# Residue replacements in a minibinder against a VapC family toxin

The target is a type II toxin-antitoxin system VapC family toxin from Cyanophyceae.

Target sequence: MSHKKAYIDSGVLITAFQGIQSASIKAYQILNDENRQFASSRFVQLEVLPKATFNKQQEEIEFYETFFLAVNYWATDLEKIIQNAHEIAGTYGLAAMDALHVAAALQIRPLA

Starting binder sequence: RRRALRRRTLRLLLRRLAGGDPDSPLARAMTRFLFGILRRLADSDELRAEIEAIEAEHERRGGRFSPELEARLERVVEEIFR

This is the structural model for those sequences.
């Protein structure tokens, strides 16, 4: 079994960029765990890049894009993610984006 | 295309790393993240070791670059986006 995977959702990236003391340090604890390879999805890109672009936050865009360069595993079966997110949200009472991130993370989770 | 990625990445690294307060846990975490990105992109143990050496020297210098250290970082970035 190779390195473990970490699905990095939008909240972790946003919190790390904001630089707000204890919350940002916890976000970097996740990001700086070099025993894990990064995973992500286009839902994360959609959540963080368009808003930063509209607000002309060039440094923020660069931070997110630098993270995306280092992603090794992309959750790509978007139809299945959406289907599973519907069930997850209905079962656990999650908001839509949270359910999508959970479903994407489950798609990535490997047992070789 | 890869030249544009090299310049953008190097510009980001120099901007973010030059202003760090070495006594700030947050600044240390941000610095570790950026060097960690380079290690993740590196395709050899030799390149990863050079990145670690650059990070260690940057920390020893109180979060400052020298022309020599910047040249080392630039060479690493060029190799990654070769």
């Amino acid at each position: 079994m190779s390195h473990k995977k970490a699905y990095i959702d939008s909240g972790v990236l946003i919190t790390a960029f904001q630089g707000i003391q204890s919350a940002s340090i916890k976000a970097y604890q996740i990001l700086n765990d070099e025993n894990r390879q990064f995973a992500s999805s286009r839902f994360v890109q959609l959540e963080v890049l368009p808003k930063a672009t509209f607000n002309k936050q060039q440094e923020e865009i660069e931070f997110y894009e630098t993270f995306f360069l280092a992603v090794n595993y992309w959750a790509t079966d978007l139809e299945k993610i959406i289907q599973n997110a519907h069930e997850i949200a209905g079962t656990y009472g999650l908001a839509a984006m949270d359910a999508l991130h959970v479903a994407a993370a489950l798609q990535i989770r490997p047992l070789a | 295309r890869r030249r544009a990625l090299r310049r953008r990445t190097l510009r980001l690294l120099l901007r973010r790393l030059a202003g760090g307060d070495p006594d700030s846990p947050l600044a240390r975490a941000m610095t570790r993240f950026l060097f960690g990105i380079l290690r993740r992109l590196a395709d050899s143990d030799e390149l990863r070791a050079e990145i670690e050496a650059i990070e260690a020297e940057h920390e020893r210098r109180g979060g400052r670059f020298s022309p020599e250290l910047e040249a080392r970082l630039e060479r690493v970035v060029e190799e990654i986006f070769r």

All structures and binding outcomes here are computational predictions, and none comes from an assay.

## Leu26 to Val and Met30 to Glu

The first variant changes Leu26 to Val and Met30 to Glu in binder helix 2, and the predicted effect is positive. The shorter Val26 keeps target Gly19 and Tyr28 but releases Ser24 and Ile25, while Glu30 rests against target Tyr28 as methionine did. Elsewhere, binder Arg16 gains target Phe17. Neither replacement can be credited separately, and the variant becomes the current lead.

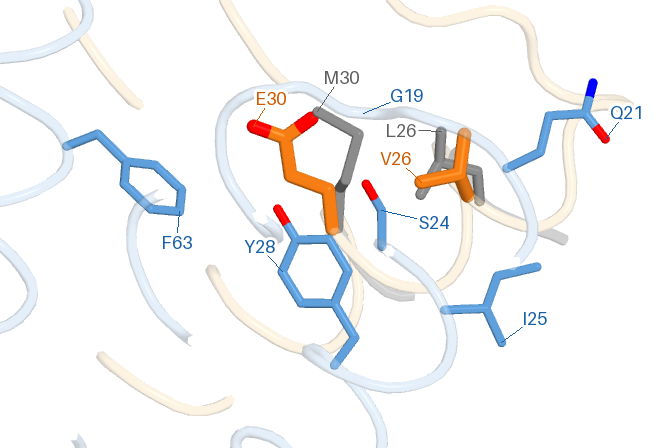
Leu26 to Val and Met30 to Glu near target Gly19, Ser24, Ile25 and Tyr28, with old side chains gray, new ones orange and target residues blue. In every panel, a dashed line is a polar contact in that particular model; the description keeps to bonds found in a majority of the models.

## Ile37 to Arg

Changing Ile37 to Arg in helix 2 has a strongly negative predicted effect. Isoleucine lies against target Ala70, whereas arginine hydrogen-bonds to target Asn32 and pairs with Glu34, with the binder docked differently. A long, charged side chain probably fits the original nonpolar contact poorly.

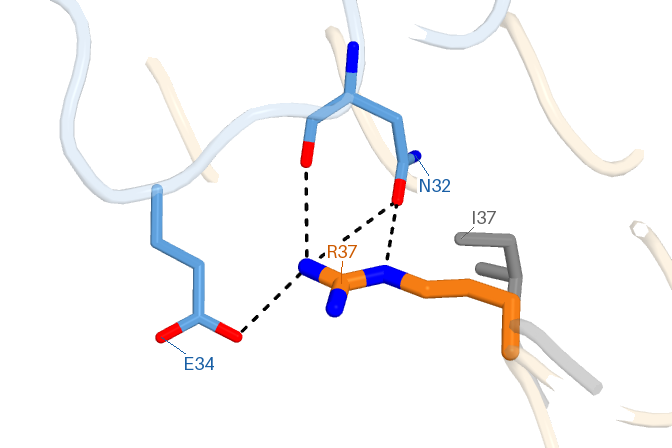
Ile37 to Arg near target Asn32 and Glu34, with the old binder superimposed on the new pose.

## Leu5 to Val and Gly36 to Lys

For Leu5 to Val in helix 1 with Gly36 to Lys in helix 2, the predicted effect is strongly negative. Position 5 loses target Leu69. Where glycine only grazed target Glu34, Lys36 reaches target Phe38 and the backbone of Leu31 and Asp33. These gains apparently fail to offset helix 1 contacts lost at target Glu62 and Thr66.

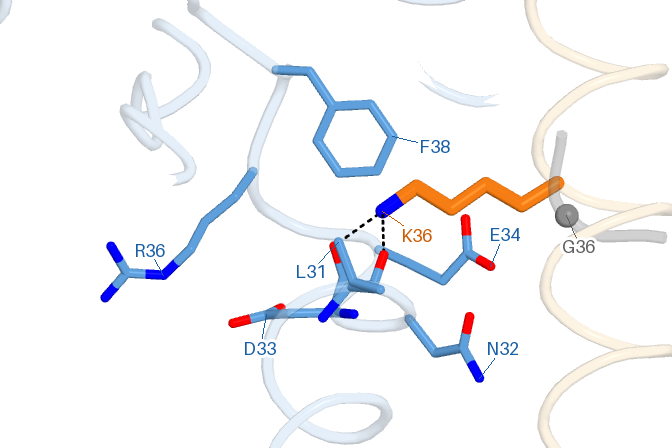
Gly36 to Lys beside target Leu31, Asp33, Glu34 and Phe38.

## Leu5 to Phe and Arg40 to Lys

Combining Leu5 to Phe in helix 1 with Arg40 to Lys in helix 2 gives a strongly negative predicted effect. Phe5 still meets target Leu69. Lys40 retains target Phe38, Ala70 and the hydrogen bond to the Arg36 backbone, but loses those to Leu31 and Asp33. Lysine lacks arginine's spread of hydrogen-bond donors, a plausible cause, although Phe5 may contribute.

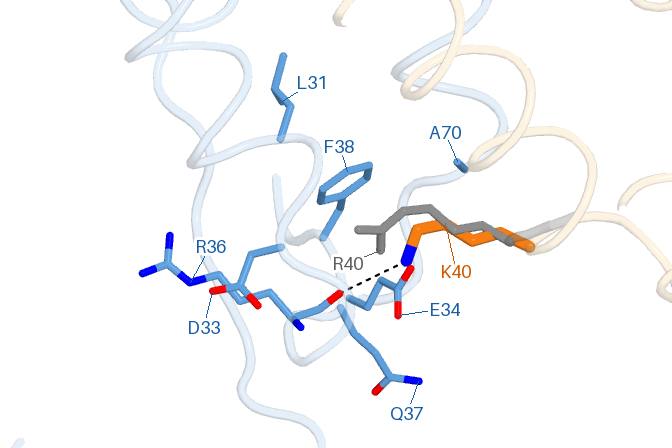
Arg40 to Lys among target Leu31, Asp33, Arg36, Phe38 and Ala70.

## Arg39 to Lys and Arg40 to Asp

The predicted effect of Arg39 to Lys with Arg40 to Asp, both in helix 2, is strongly negative. The Arg39 salt bridge to target Glu34 and the Arg40 bonds to the target backbone disappear. Neither new residue holds a stable contact, and the binder repositions. Short, acidic aspartate is probably ill suited to the carbonyl oxygens that arginine engaged.

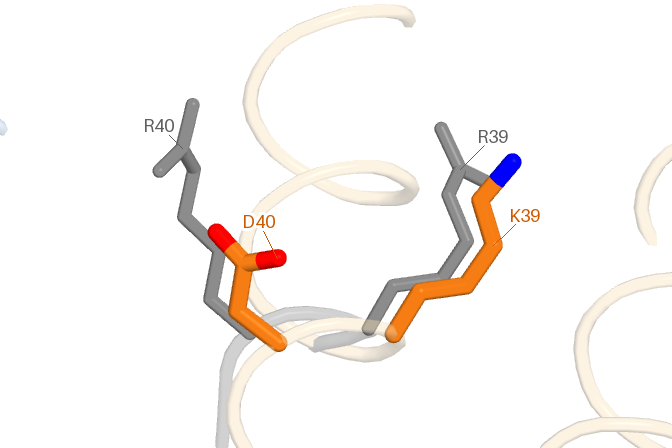
Arg39 to Lys and Arg40 to Asp, with the old binder superimposed on the new pose.

## Arg11 to Tyr and Pro25 to Phe

This variant pairs Arg11 to Tyr in helix 1 with Pro25 to Phe in helix 2, and its predicted effect is strongly negative. Phe25 settles against target Ile25, which proline only brushed, but Tyr11 forfeits the salt bridge to target Glu62. Helix 1 contacts also rearrange, suggesting a shift that the added nonpolar contact does not repay.

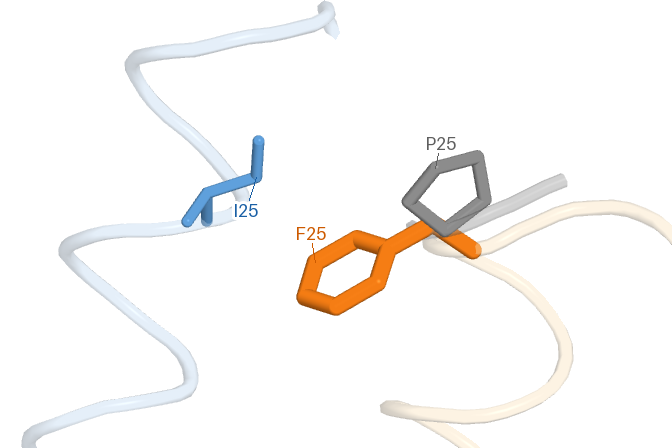
Pro25 to Phe next to target Ile25.

## Gly36 to Lys

On its own, Gly36 to Lys in helix 2 has a strongly negative predicted effect. Unlike glycine, lysine touches target Phe38 and hydrogen-bonds to the backbone of Leu31, Asp33 and Arg36, the site binder Arg40 uses. Helix 1 meanwhile loses contacts with target Glu62 and Leu69, perhaps because the added bulk tilts the binder. This replacement could by itself account for the earlier result with Leu5 to Val.

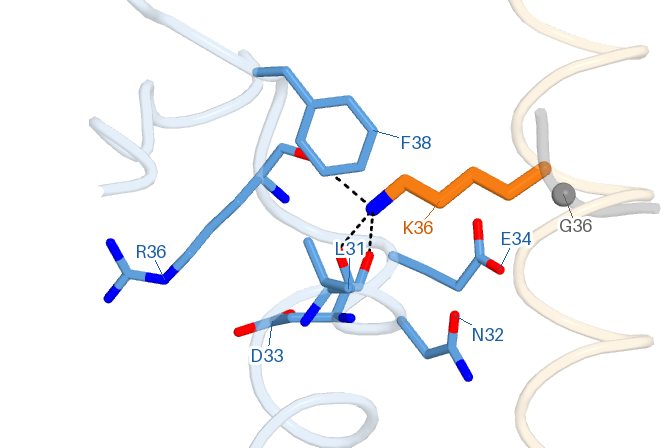
Gly36 to Lys with target Leu31, Asp33, Arg36 and Phe38.

## Glu30 to Phe and Arg32 to Thr

Together, Glu30 to Phe and Arg32 to Thr in helix 2 produce a strongly negative predicted effect. Phe30 keeps target Tyr28 and adds Ile20 and Phe63, while Thr32 preserves the contact with target Asn32. Binder Leu5, Arg8 and Arg11 lose contacts as other helix 1 residues gain them, so the ring may be displacing that helix.

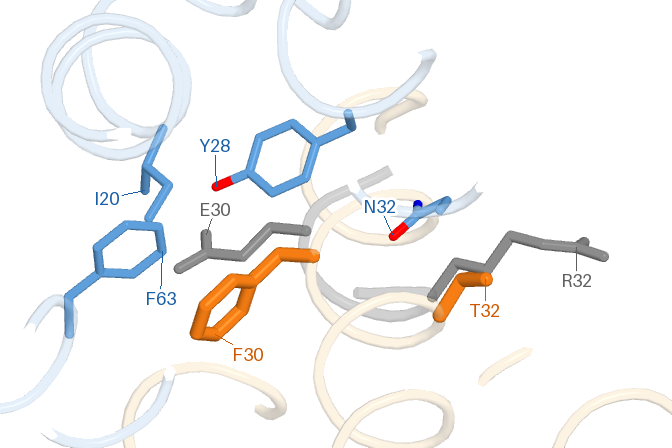
Glu30 to Phe and Arg32 to Thr near target Ile20, Tyr28, Asn32 and Phe63.

## Arg1 to Ser and Leu5 to Val

With Arg1 to Ser at the binder's N-terminus and Leu5 to Val in helix 1, the predicted effect is positive. Position 1 has no lasting target contact before or after, and Val5 meets target Leu69 as leucine did. The contacts do not explain the gain. Both replacements enter the current lead.

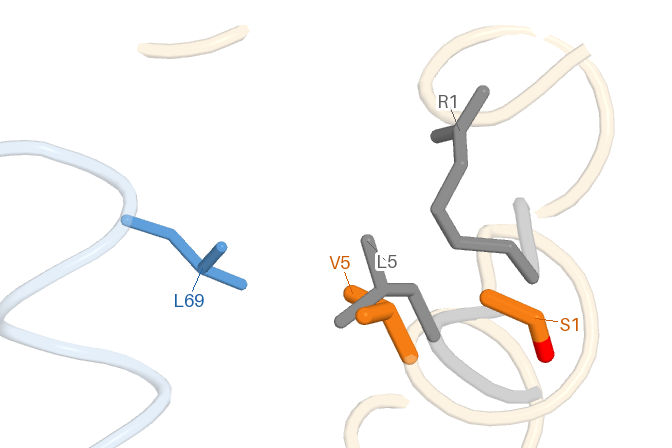
Arg1 to Ser and Leu5 to Val, shown with target Leu69.

## Leu12 to Phe

Changing Leu12 to Phe in helix 1 has a positive predicted effect. The ring keeps leucine's contacts with target Glu62, Phe63 and Thr66 and extends to Glu59. Its broader surface probably covers this target helix more fully, with an aromatic neighbor in Phe63. The variant becomes the current lead.

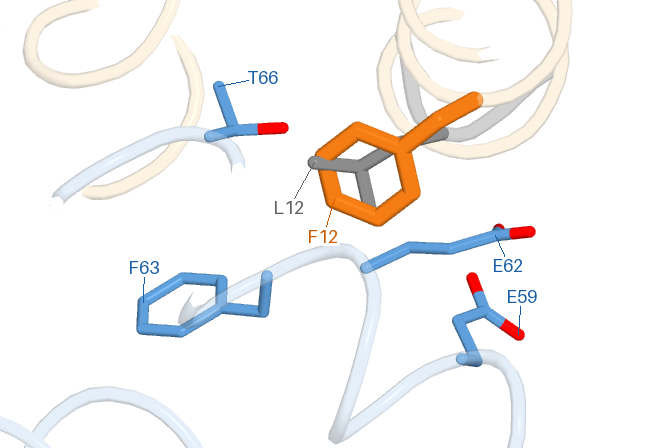
Leu12 to Phe against target Glu59, Glu62, Phe63 and Thr66.

## Val26 to Ala and Glu52 to Asp

The predicted effect of Val26 to Ala in helix 2 with Glu52 to Asp in helix 3 is about neutral. In the current lead, Val26 touches target Gly19, Ile25 and Tyr28, and alanine keeps only Gly19. Position 52 stays off the interface. Binder Glu30 gains target Phe63, which may compensate. Neither replacement is retained.

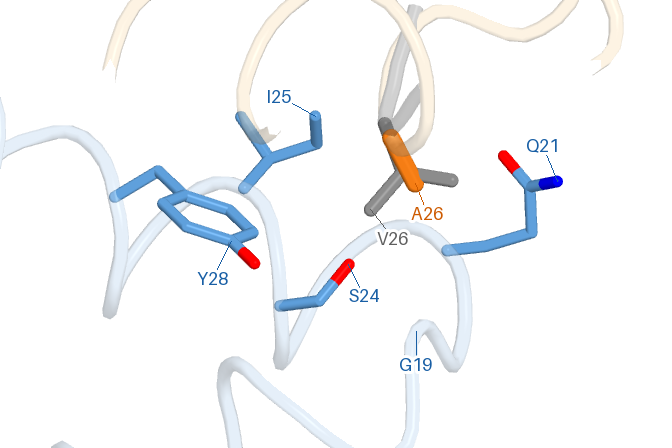
Val26 to Ala near target Gly19, Ile25 and Tyr28.

## Arg32 to Glu

For Arg32 to Glu in helix 2, the predicted effect is essentially neutral. Glutamate keeps the contact with target Asn32, although it brings a like charge near target Glu34. Charge seems to matter little here, and the current lead stands.

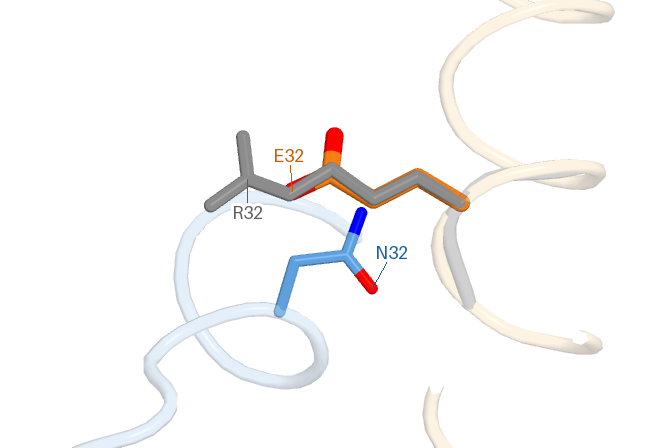
Arg32 to Glu beside target Asn32.

## Glu30 to Leu

The single replacement Glu30 to Leu in helix 2 has a negative predicted effect. Leucine keeps target Tyr28 and adds Ile20, but binder Val26 moves from target Gly19 to Ala23, and binder Arg40 loses its bond to the target Leu31 backbone. As with phenylalanine, reaching Ile20 may pull other contacts out of place.

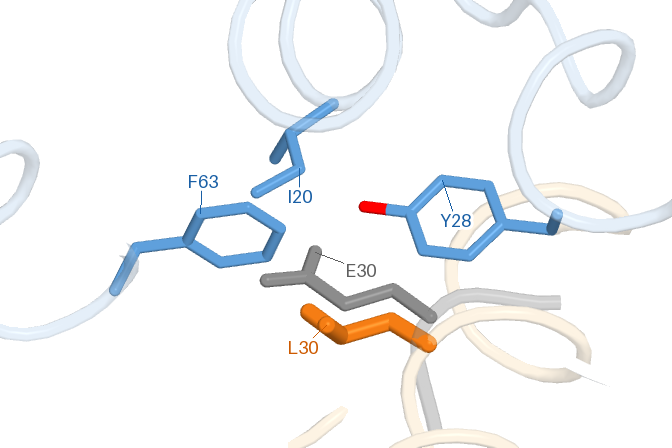
Glu30 to Leu near target Ile20, Tyr28 and Phe63.

## Arg15 to Lys

Changing Arg15 to Lys in helix 1 has little predicted effect either way. Arginine leans on target Glu59 and forms a salt bridge with Glu62, whereas lysine pairs with Glu59. Either cation appears to suit this acidic patch, and the current lead keeps Arg15.

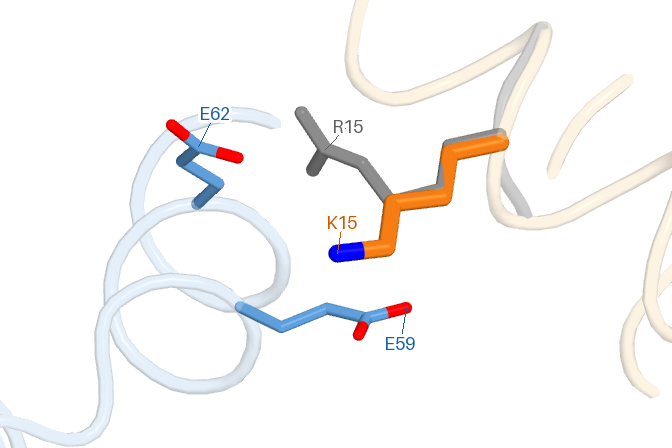
Arg15 to Lys with target Glu59 and Glu62.

## Phe12 to Leu and Leu41 to Ala

When Phe12 to Leu in helix 1 accompanies Leu41 to Ala in helix 2, the predicted effect is strongly negative. Leu12 gives up target Glu59, and Ala41 no longer reaches target Leu69 and Ala70. Undoing the earlier gain at position 12 probably explains part of the decline, and the lost nonpolar contact at 41 may add to it.

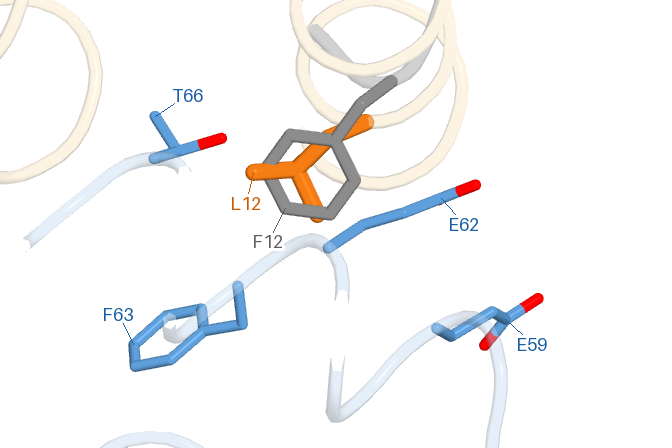
Phe12 to Leu against target Glu59, Glu62, Phe63 and Thr66.

## Ala29 to Leu and Phe33 to Val

Ala29 to Leu and Phe33 to Val, both in helix 2, have a strongly negative predicted effect. Leu29 stays against target Tyr28 but loses the backbone hydrogen bond to Asn32. Val33 retains target Tyr28, Leu31 and Asn32 but falls short of Phe38, Phe63 and Phe67. Vacating this aromatic pocket is a likely cause, though the replacements are not tested separately.

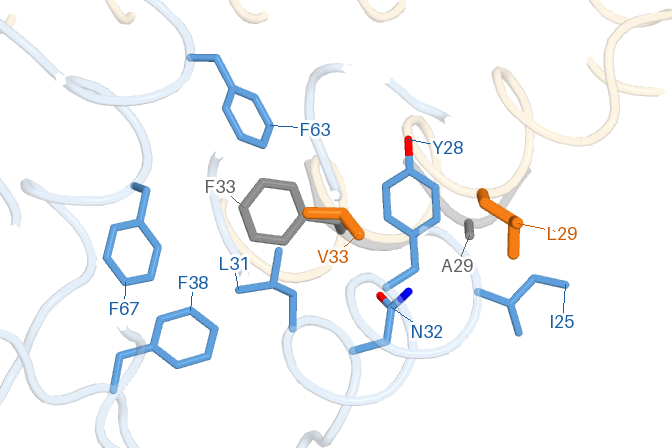
Ala29 to Leu and Phe33 to Val among target Tyr28, Asn32, Phe38, Phe63 and Phe67.

## Glu30 to Met and Ile37 to Glu

For Glu30 to Met with Ile37 to Glu in helix 2, the predicted effect is strongly negative. Glu30 and Ile37 touch target Tyr28 and Ala70 respectively, but the variant cannot be placed reliably, so its contacts are unknown. The result is consistent with the earlier penalties for a hydrophobic residue at 30 and a charge at 37.

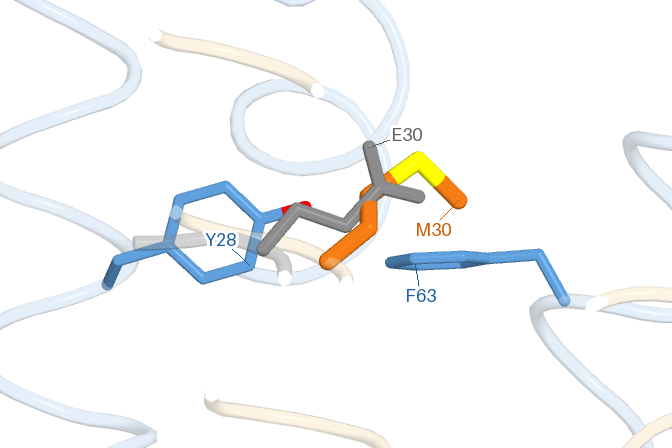
Glu30 to Met near target Tyr28 and Phe63, with the variant superimposed on the earlier design's pose.

## Final design and target preferences

The best design carries Arg1 to Ser, Leu5 to Val, Leu12 to Phe, Leu26 to Val and Met30 to Glu. Relative to the start, their combined predicted effect is strongly positive, and the interface is modelled with confidence.

Final binder sequence: SRRAVRRRTLRFLLRRLAGGDPDSPVARAETRFLFGILRRLADSDELRAEIEAIEAEHERRGGRFSPELEARLERVVEEIFR

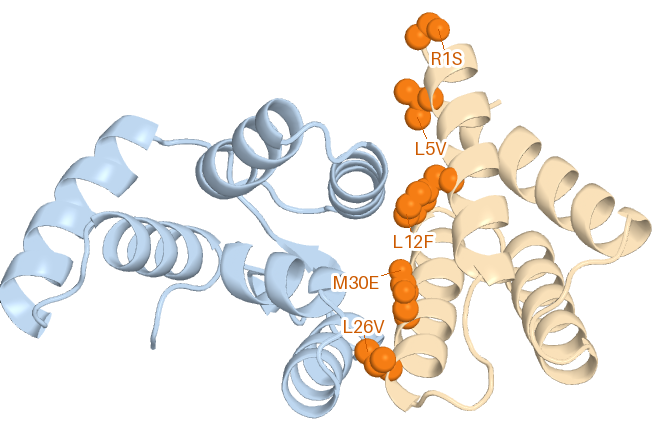
The final complex, with the target pale blue, the binder pale orange and side chains that differ from the start as orange spheres.

The predictions favor an interface carried by binder helices 1 and 2. It has aromatic rings at position 12, over target Glu59 to Thr66, and at 33, among target Tyr28, Phe38, Phe63 and Phe67. Aliphatic residues at binder positions 5, 37 and 41 cover target Leu69 and Ala70. Binder Arg40 bonds to the backbone of target Leu31, Asp33 and Arg36, while cations at binder positions 15 and 16 complement target Glu59 and Glu62.

On the binder, the predictions also favor glycine at 36 and glutamate at 30, and tolerate valine or alanine at 26 and either charge at 32. They disfavor lysine at 36, charge at 37 and large hydrophobic residues at 30, even where these add contacts. Paired replacements also argue, less directly, against shrinking Phe33 or Leu41 and against replacing Arg40.